How does a small protein grip a surface that mixes exposed backbone, bulky hydrophobic groups and charge? This site, on a Nudix hydrolase domain-containing protein from Actinomycetes, presents a strand edge lined with tryptophans and valines, with arginines and lysines nearby.

The target sequence is: MPRPTARVVVLDDADRLLLFSTRDEADERVRWFTPGGGVKPGETHEQAAVRELREETGLTTVSLGPEIWRGRPWVAVWKGVAREVQQRYYLARVTAFAVDTSGLEKVERAVITGHHWWTPAELAATQELLRPTGLPTLVASLLADGPPDQPITVDG

The starting minibinder, 69 residues long, is: NDDDEEEEREIRDFIKAFFRASKEHPEAFIRAAQPGGVINPDDLFSDDELPSEKLFELFIRLFEIFAPN

Structure prediction before any mutation:
């Protein structure tokens, strides 16, 4: 059954952004994306964001900030039933820490190939594929202006 | 441990099937990535490749990461 997704935009006290990487089977292109995962039954998006951070990074204490971005909804069909799927992104300001991936679920461990703390300069200069689309501009706006009054619609 | 190995193989096999489907059905992935897009595994996989519920969630995550934009 499809379910919504909670993502976290993790910025440390040096304004670095945490992204995970993966690549397709043919090893053609590395894609970089935010921590996150599906919202479980009985969870809010916020609860899922905190749980996914703990599982994927080992971070056990976080003051989750506001929802800042919202993915364009799309429809997944499961056994003839259509479900709307949408990613919702929350800001988390953190003190720099060492990522501990020992809590990854088996599925995530098969997909995730690495992680990196990206500086704003690295984001602006990279030729690598980043999700959501336009991430360098989105992050630059966050750093310059703070969280938006309403979530910005993003592709991804 | 034997259950873990079997689950890991199922995951790897499905990841391979996902990328095969993306290359065999590029139009379906492009359409699904458009505003209001719809994706249905029945259109992408033969009956014996259809995902279980757990693997359907993997399908969703892979699509979120690899969808064309």
């Amino acid at each position: 059954m499809p379910r919504p997704t909670a993502r976290v935009v993790v910025l440390d006290d040096a304004d670095r952004l945490l992204l995970f990487s993966t690549r397709d089977e043919a090893d053609e292109r590395v894609r970089w994306f935010t921590p996150g995962g599906g919202v479980k039954p009985g969870e809010t998006h916020e609860q899922a964001a905190v749980r996914e951070l703990r599982e994927e990074t080992g971070l056990t204490t976080v003051s989750l900030g506001p929802e800042i971005w919202r993915g364009r909804p799309w429809v997944a069909v499961w056994k003839g039933v259509a479900r709307e799927v949408q990613q919702r992104y929350y800001l988390a300001r953190v003190t720099a820490f060492a990522v501990d991936t020992s809590g990854l679920e088996k599925v995530e461990r098969a997909v995730i190939t690495g992680h990196h703390w990206w500086t704003p300069a690295e984001l602006a200069a990279t030729q690598e594929l980043l999700r959501p689309t336009g991430l360098p501009t989105l992050v630059a706006s966050l750093l310059a202006d703070g969280p938006p009054d309403q979530p910005i619609t993003v592709d991804g | 441990n034997d259950d873990d190995e079997e689950e890991e193989r199922e995951i790897r096999d499905f990841i391979k099937a996902f990328f095969r489907a993306s290359k065999e059905h590029p139009e379906a992935f492009i359409r699904a990535a458009q505003p209001g897009g719809v994706i249905n595994p029945d259109d992408l996989f033969s009956d014996d490749e259809l995902p279980s519920e757990k693997l359907f969630e993997l399908f969703i995550r892979l699509f979120e990461i690899f969808a064309p934009n």

All structures and outcomes here come from computation, and none has been checked by experiment.

At the start, binder residues G37 and I39 form backbone hydrogen bonds with the target strand carrying V75 and V77. The binder's third helix lies across target W74, W78 and V85, while its first helix meets target K106 and V107. Every mutation is in the binder, and each variant is built on and compared with the current lead, initially this design.

Are I to T at position 15 and L to F at position 62 bad news for binding? No, the prediction is neutral. In the first helix, the smaller threonine loses isoleucine's contact with target A110. In the third, phenylalanine meets target V111 just as leucine does. Neither mutation is kept.

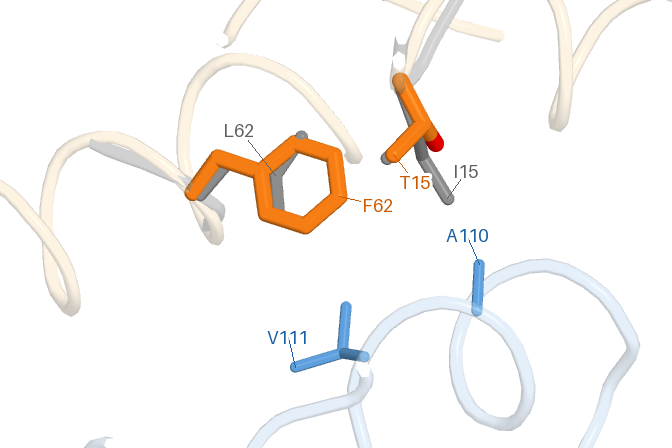
I to T at position 15 and L to F at position 62, with old side chains gray, new ones orange, and target A110 and V111 blue. Throughout, dashed lines are the polar contacts of just the one model drawn; the text counts only contacts that most of the models share.

What does F to Y at position 19 do to binding? Nothing notable; predicted binding holds steady. Either ring rests against target D24 from the first helix, and the added hydroxyl finds no new partner. F19 stays.

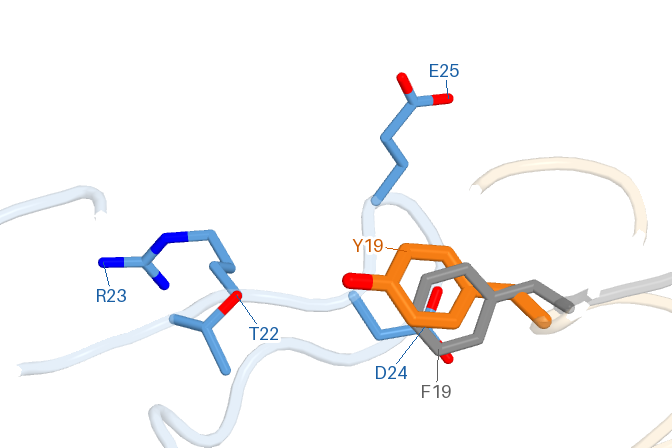
F to Y at position 19, beside target R23, D24 and E25.

Would N to G at position 40 change how the binder holds the target? No, modelled binding is essentially the same. This strand position loses most of its contact with target V77, while binder P41 and D42 pick up target W78, perhaps in compensation. The mutation is set aside.

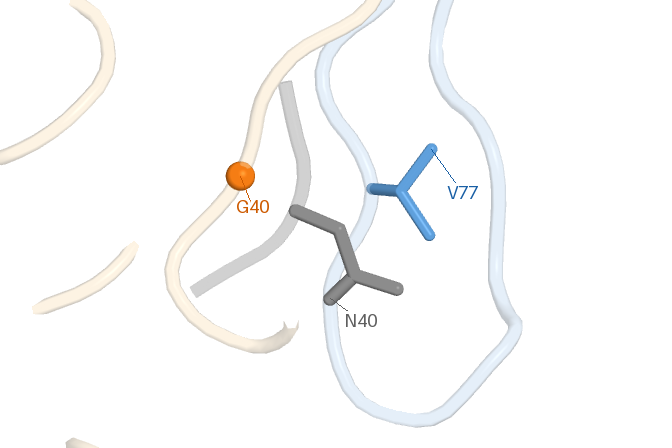
N to G at position 40, beside target V77.

Is F to A at position 19 bad news? No, computed binding is about level. Removing the ring ends its contact with target D24, and the third helix gains a few contacts elsewhere. The ring appears dispensable, though the current lead remains as it is.

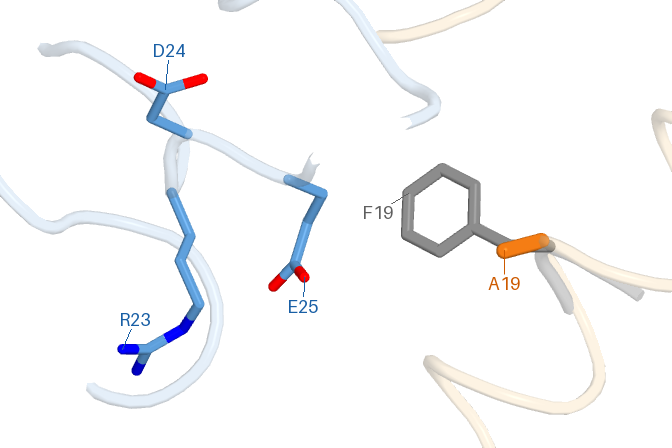
F to A at position 19, near target R23, D24 and E25.

What do E to A at position 64 and A to I at position 67 do? Predicted binding holds steady, and neither is kept. In the third helix, alanine gives up a salt bridge to target R7 and a hydrogen bond to target T5. Loop position 67 still bonds to target R131 through its backbone, which needs no particular side chain.

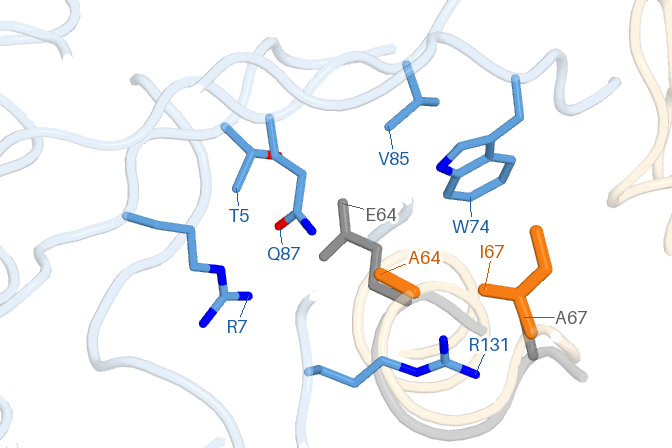
E to A at position 64 and A to I at position 67, with target T5, R7, Q87 and R131.

Would F to Y at position 56 and F to I at position 66 leave the binder binding any differently? Yes, far more weakly by prediction, so both are dropped. In the current lead, binder F56 nestles among target P2, A76, V77 and W78, and binder F66 lies against target T22 and R31. The variant cannot be placed reliably, so its contacts are unknown. A hydroxyl may be unwelcome in that hydrophobic patch, or isoleucine may be a poor substitute for a flat ring, but the two effects cannot be separated.

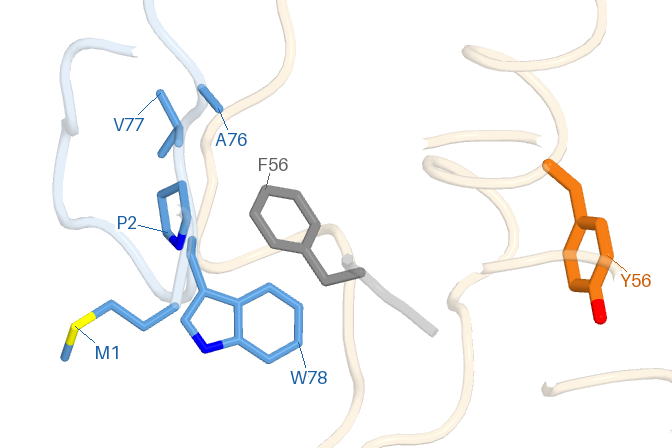
F to Y at position 56, laid onto the earlier design's pose, with target P2, A76, V77 and W78.

Does E to T at position 64 spell trouble? No, the modelled effect is neutral. Threonine trades glutamate's links to target T5 and R7 for a hydrogen bond to target Q87. E64 stays, although two different replacements now suggest that its salt bridge is optional.

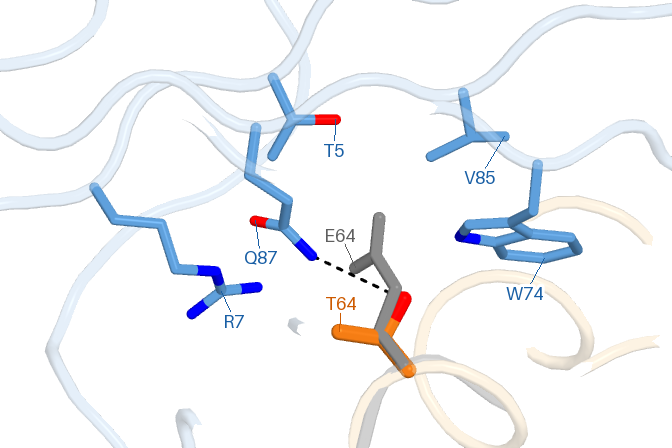
E to T at position 64, with target T5, R7 and Q87.

What do K to E at position 23 and P to L at position 41 do to binding? They strengthen predicted binding, and this variant becomes the current lead. In the first helix, position 23 loses its salt bridge to target D24. Just past the binder's strand, where proline only grazes target V77, leucine makes a backbone hydrogen bond to it and leans on target W78. Binder D42 also gains bonds to the backbone of target K79 and G80. Leucine has the backbone NH that proline lacks, so extended strand pairing is a plausible cause, though neither mutation is tested alone.

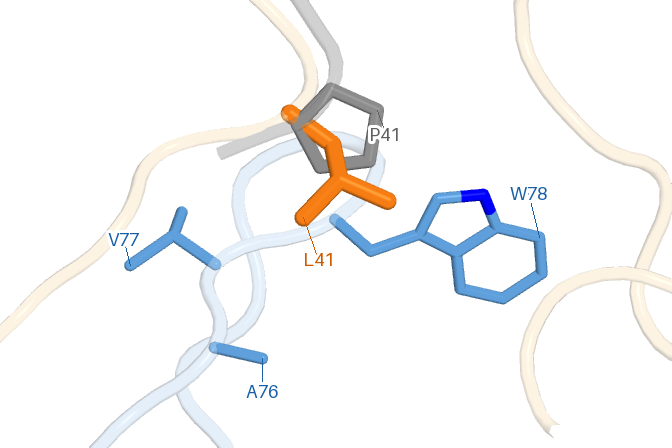
P to L at position 41, beside target A76, V77 and W78.

Would I to V at position 11 and F to Y at position 59 alter binding? Yes, it is predicted to weaken, and both are discarded. Binder I11 touches target K106 and V107, whereas the shorter valine meets target A110 instead. Position 59 contacts target W74 with either ring. Poorer hydrophobic coverage or the added hydroxyl could be responsible.

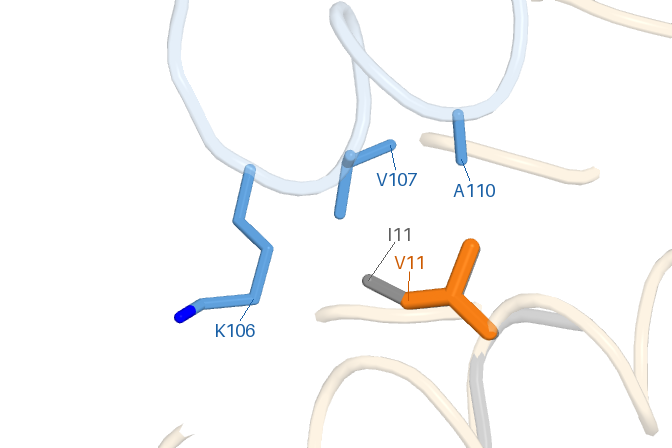
I to V at position 11, with target K106, V107 and A110.

Are L to I at position 50 and S to N at position 52 bad news? No, good news: computed binding rises, and both loop mutations join the current lead. Isoleucine keeps leucine's contact with target W78 but not with target K79, and position 52 only brushes target W78 before and after. These contacts do not explain the gain.

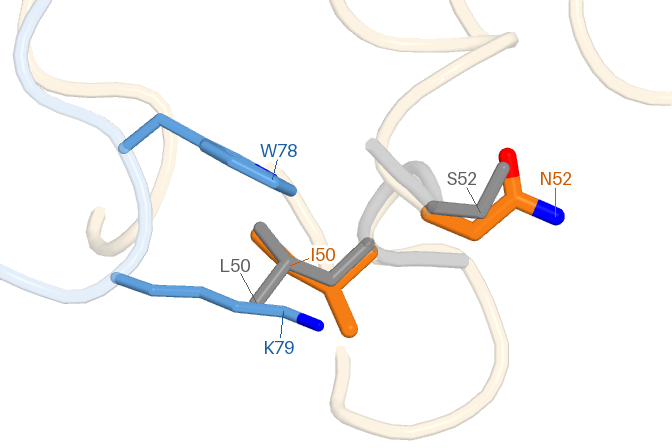
L to I at position 50 and S to N at position 52, beside target W78 and K79.

What do L to Y at position 41 and E to V at position 57 do? They sharply weaken predicted binding and are dropped. Tyrosine preserves the backbone bond to target V77 and touches target W78, but valine, in the third helix, forfeits a salt bridge to target R3. The lost charge pair may matter, or the larger ring may disturb the loop; the blame cannot be assigned.

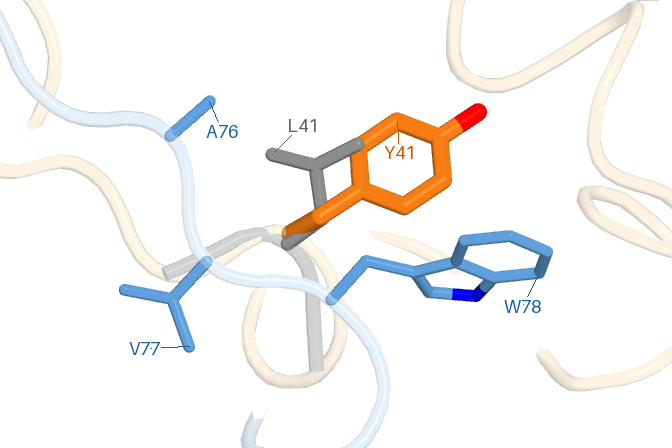
L to Y at position 41, beside target A76, V77 and W78.

Would I to F at position 39 make the binder hold on any differently? No, hardly at all in the model. Phenylalanine loses contact with target A76 but retains target W74 and the backbone bonds to target V75 and V77. The strand pairing seems to accept either hydrophobic side chain, and I39 stays.

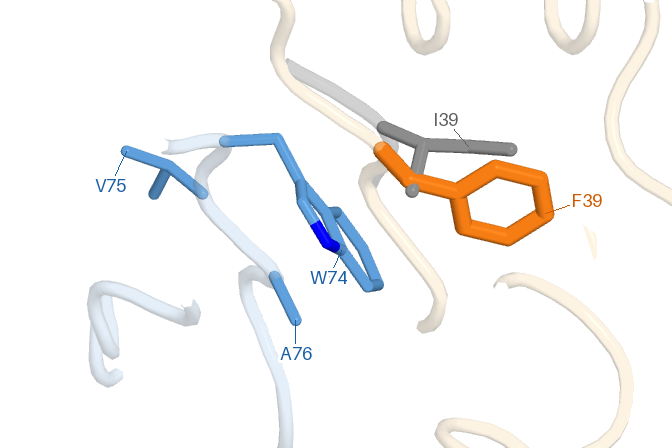
I to F at position 39, with target W74, V75 and A76.

Do P to F at position 35 and N to R at position 69 hurt binding? No, the prediction is neutral, and neither is kept. Loop position 35 only skims target R72 either way. At the binder's end, arginine exchanges hydrogen bonds with target R131 and T133 for one to the backbone of target D155. It also sits near the positive charge of target R131, so gains and costs may cancel.

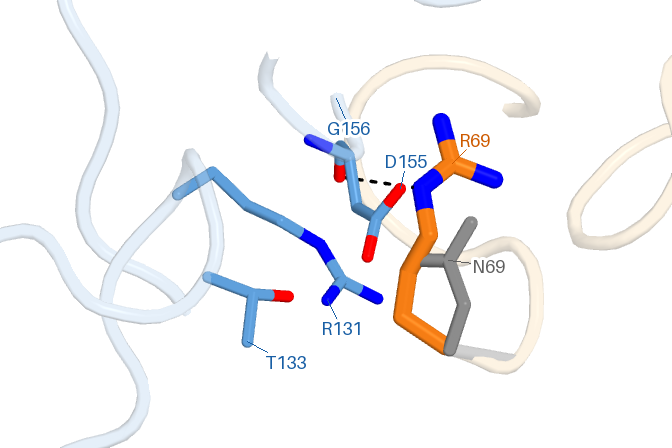
N to R at position 69, with target R131, T133 and D155.

What does D to K at position 42 do? Very little; modelled binding holds steady. Aspartate bonds to the backbone of target K79 and G80, while lysine finds no lasting partner. Those bonds apparently contribute little, though D42 remains in the current lead.

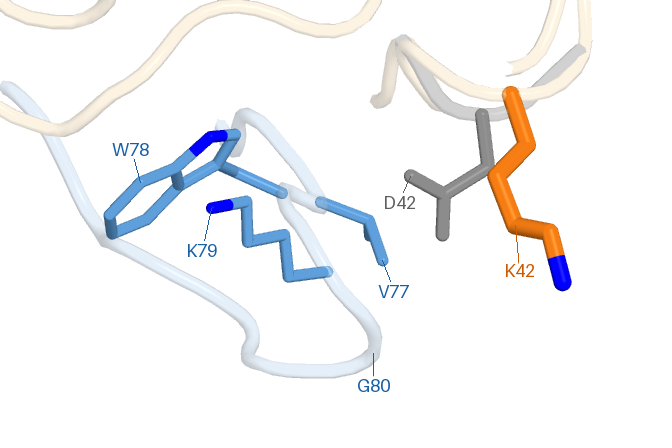
D to K at position 42, near target W78, K79 and G80.

Would L to D at position 41 change binding? Yes, it is predicted to be far weaker, so leucine stays. Aspartate keeps the backbone bond to target V77, touches target W78 and even bonds to the backbone of target K79. Binder D42 loses its own bonds, but the previous variant suggests that this alone is tolerable. A likelier cost is placing a charge, which prefers water, against a hydrophobic stretch of the target.

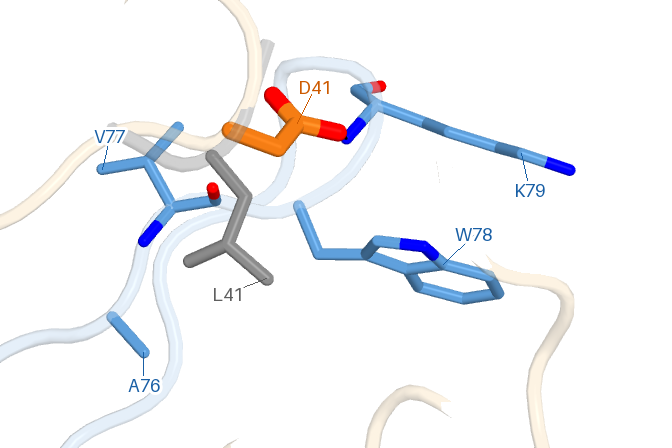
L to D at position 41, beside target V77, W78 and K79.

Is S to Q at position 22 bad news? No, predicted binding rises, and this variant becomes the current lead. Neither residue makes lasting contact with the target from this first-helix position. Elsewhere, binder D42 gains contact with target W78 as binder P51 loses it. The effect may be indirect, and the contacts offer no clear reason for it.

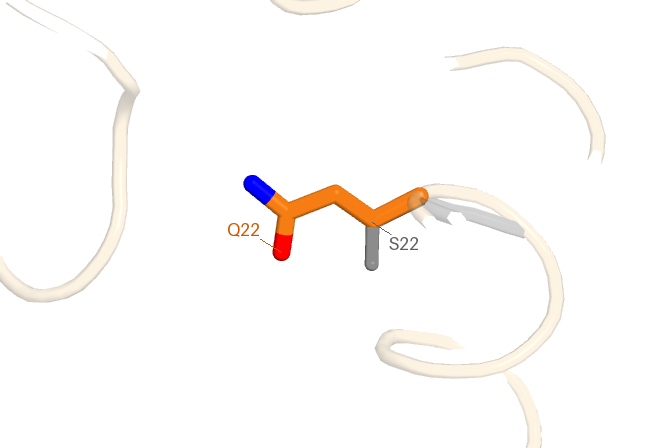
S to Q at position 22, with no target residue close enough to draw.

What does N to R at position 69 do on its own? Nothing notable to computed binding. The hydrogen bond to target R131 gives way to contacts with target D155 and G156. The binder's tail seems to accept either arrangement, and N69 stays.

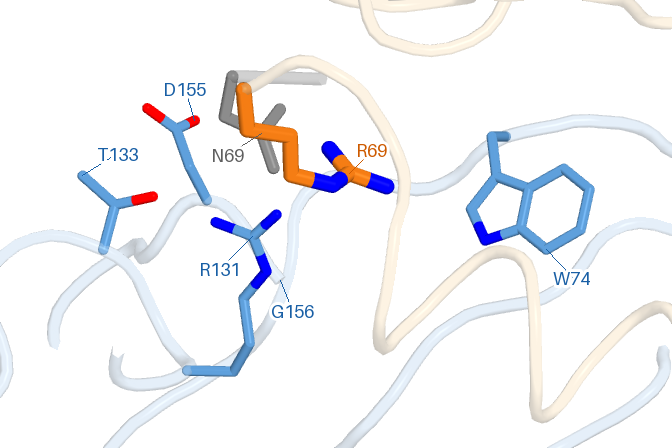
N to R at position 69, with target R131, D155 and G156.

Would A to W at position 32 and L to I at position 41 leave binding any different? Yes, weaker in the prediction, and neither is kept. From the second helix, tryptophan presses against target W74, which alanine scarcely reaches. Isoleucine retains leucine's links to target V77 and W78, but other contacts shift, and binder E53 loses its salt bridge to target R83. Either the new bulk or the branching close to the backbone may unsettle the fit.

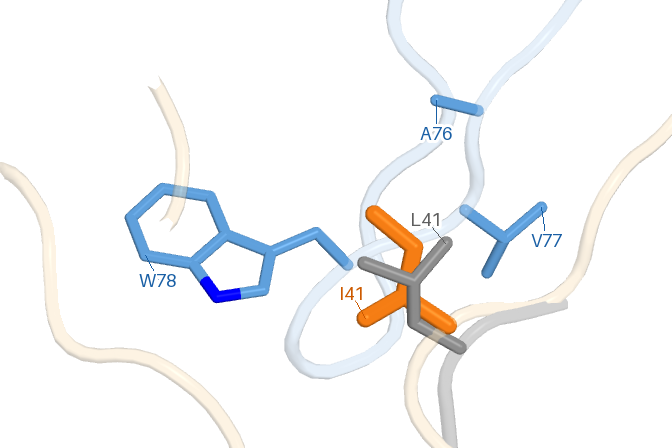
L to I at position 41, beside target A76, V77 and W78.

The best design overall carries S to Q at position 22, K to E at position 23, P to L at position 41, L to I at position 50 and S to N at position 52. It is predicted to bind far better than the start, with a confidently modelled interface.

Its sequence is: NDDDEEEEREIRDFIKAFFRAQEEHPEAFIRAAQPGGVINLDDLFSDDEIPNEKLFELFIRLFEIFAPN

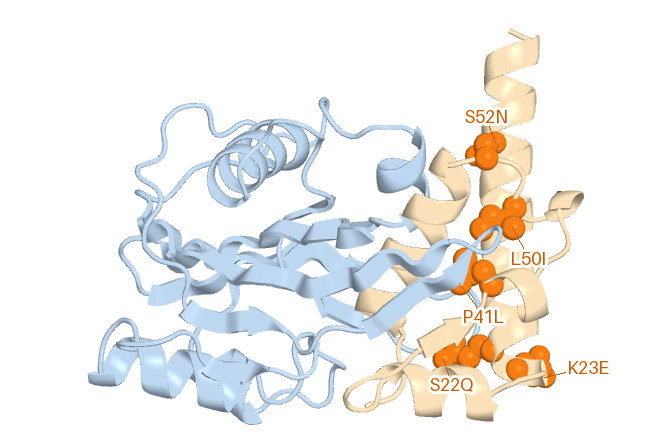
The final complex, with the target pale blue, the binder pale orange and side chains that differ from the start as orange spheres.

The predictions favor a binder that pairs its backbone with target V75 and V77 through positions 37, 39 and 41. Position 39 accepts isoleucine or phenylalanine. Position 41 fares best with leucine beside target W78, and aspartate there is the clearest thing to avoid. Binder Q22 and the I50 and N52 pair are also favored, for reasons the contacts leave open.

Across the binder's helices, the predictions favor keeping hydrophobic I11 against target K106 and V107, phenylalanines at positions 56, 59 and 66, and acidic E57 opposite target R3. Each of these preferences rests on a paired mutation, as does caution about tryptophan at position 32 and tyrosine or isoleucine at position 41. Binder positions 19, 40, 42, 64 and 69 tolerate the replacements tried, even where hydrogen bonds or salt bridges disappear, so they offer more freedom than the hydrophobic contacts around target W78.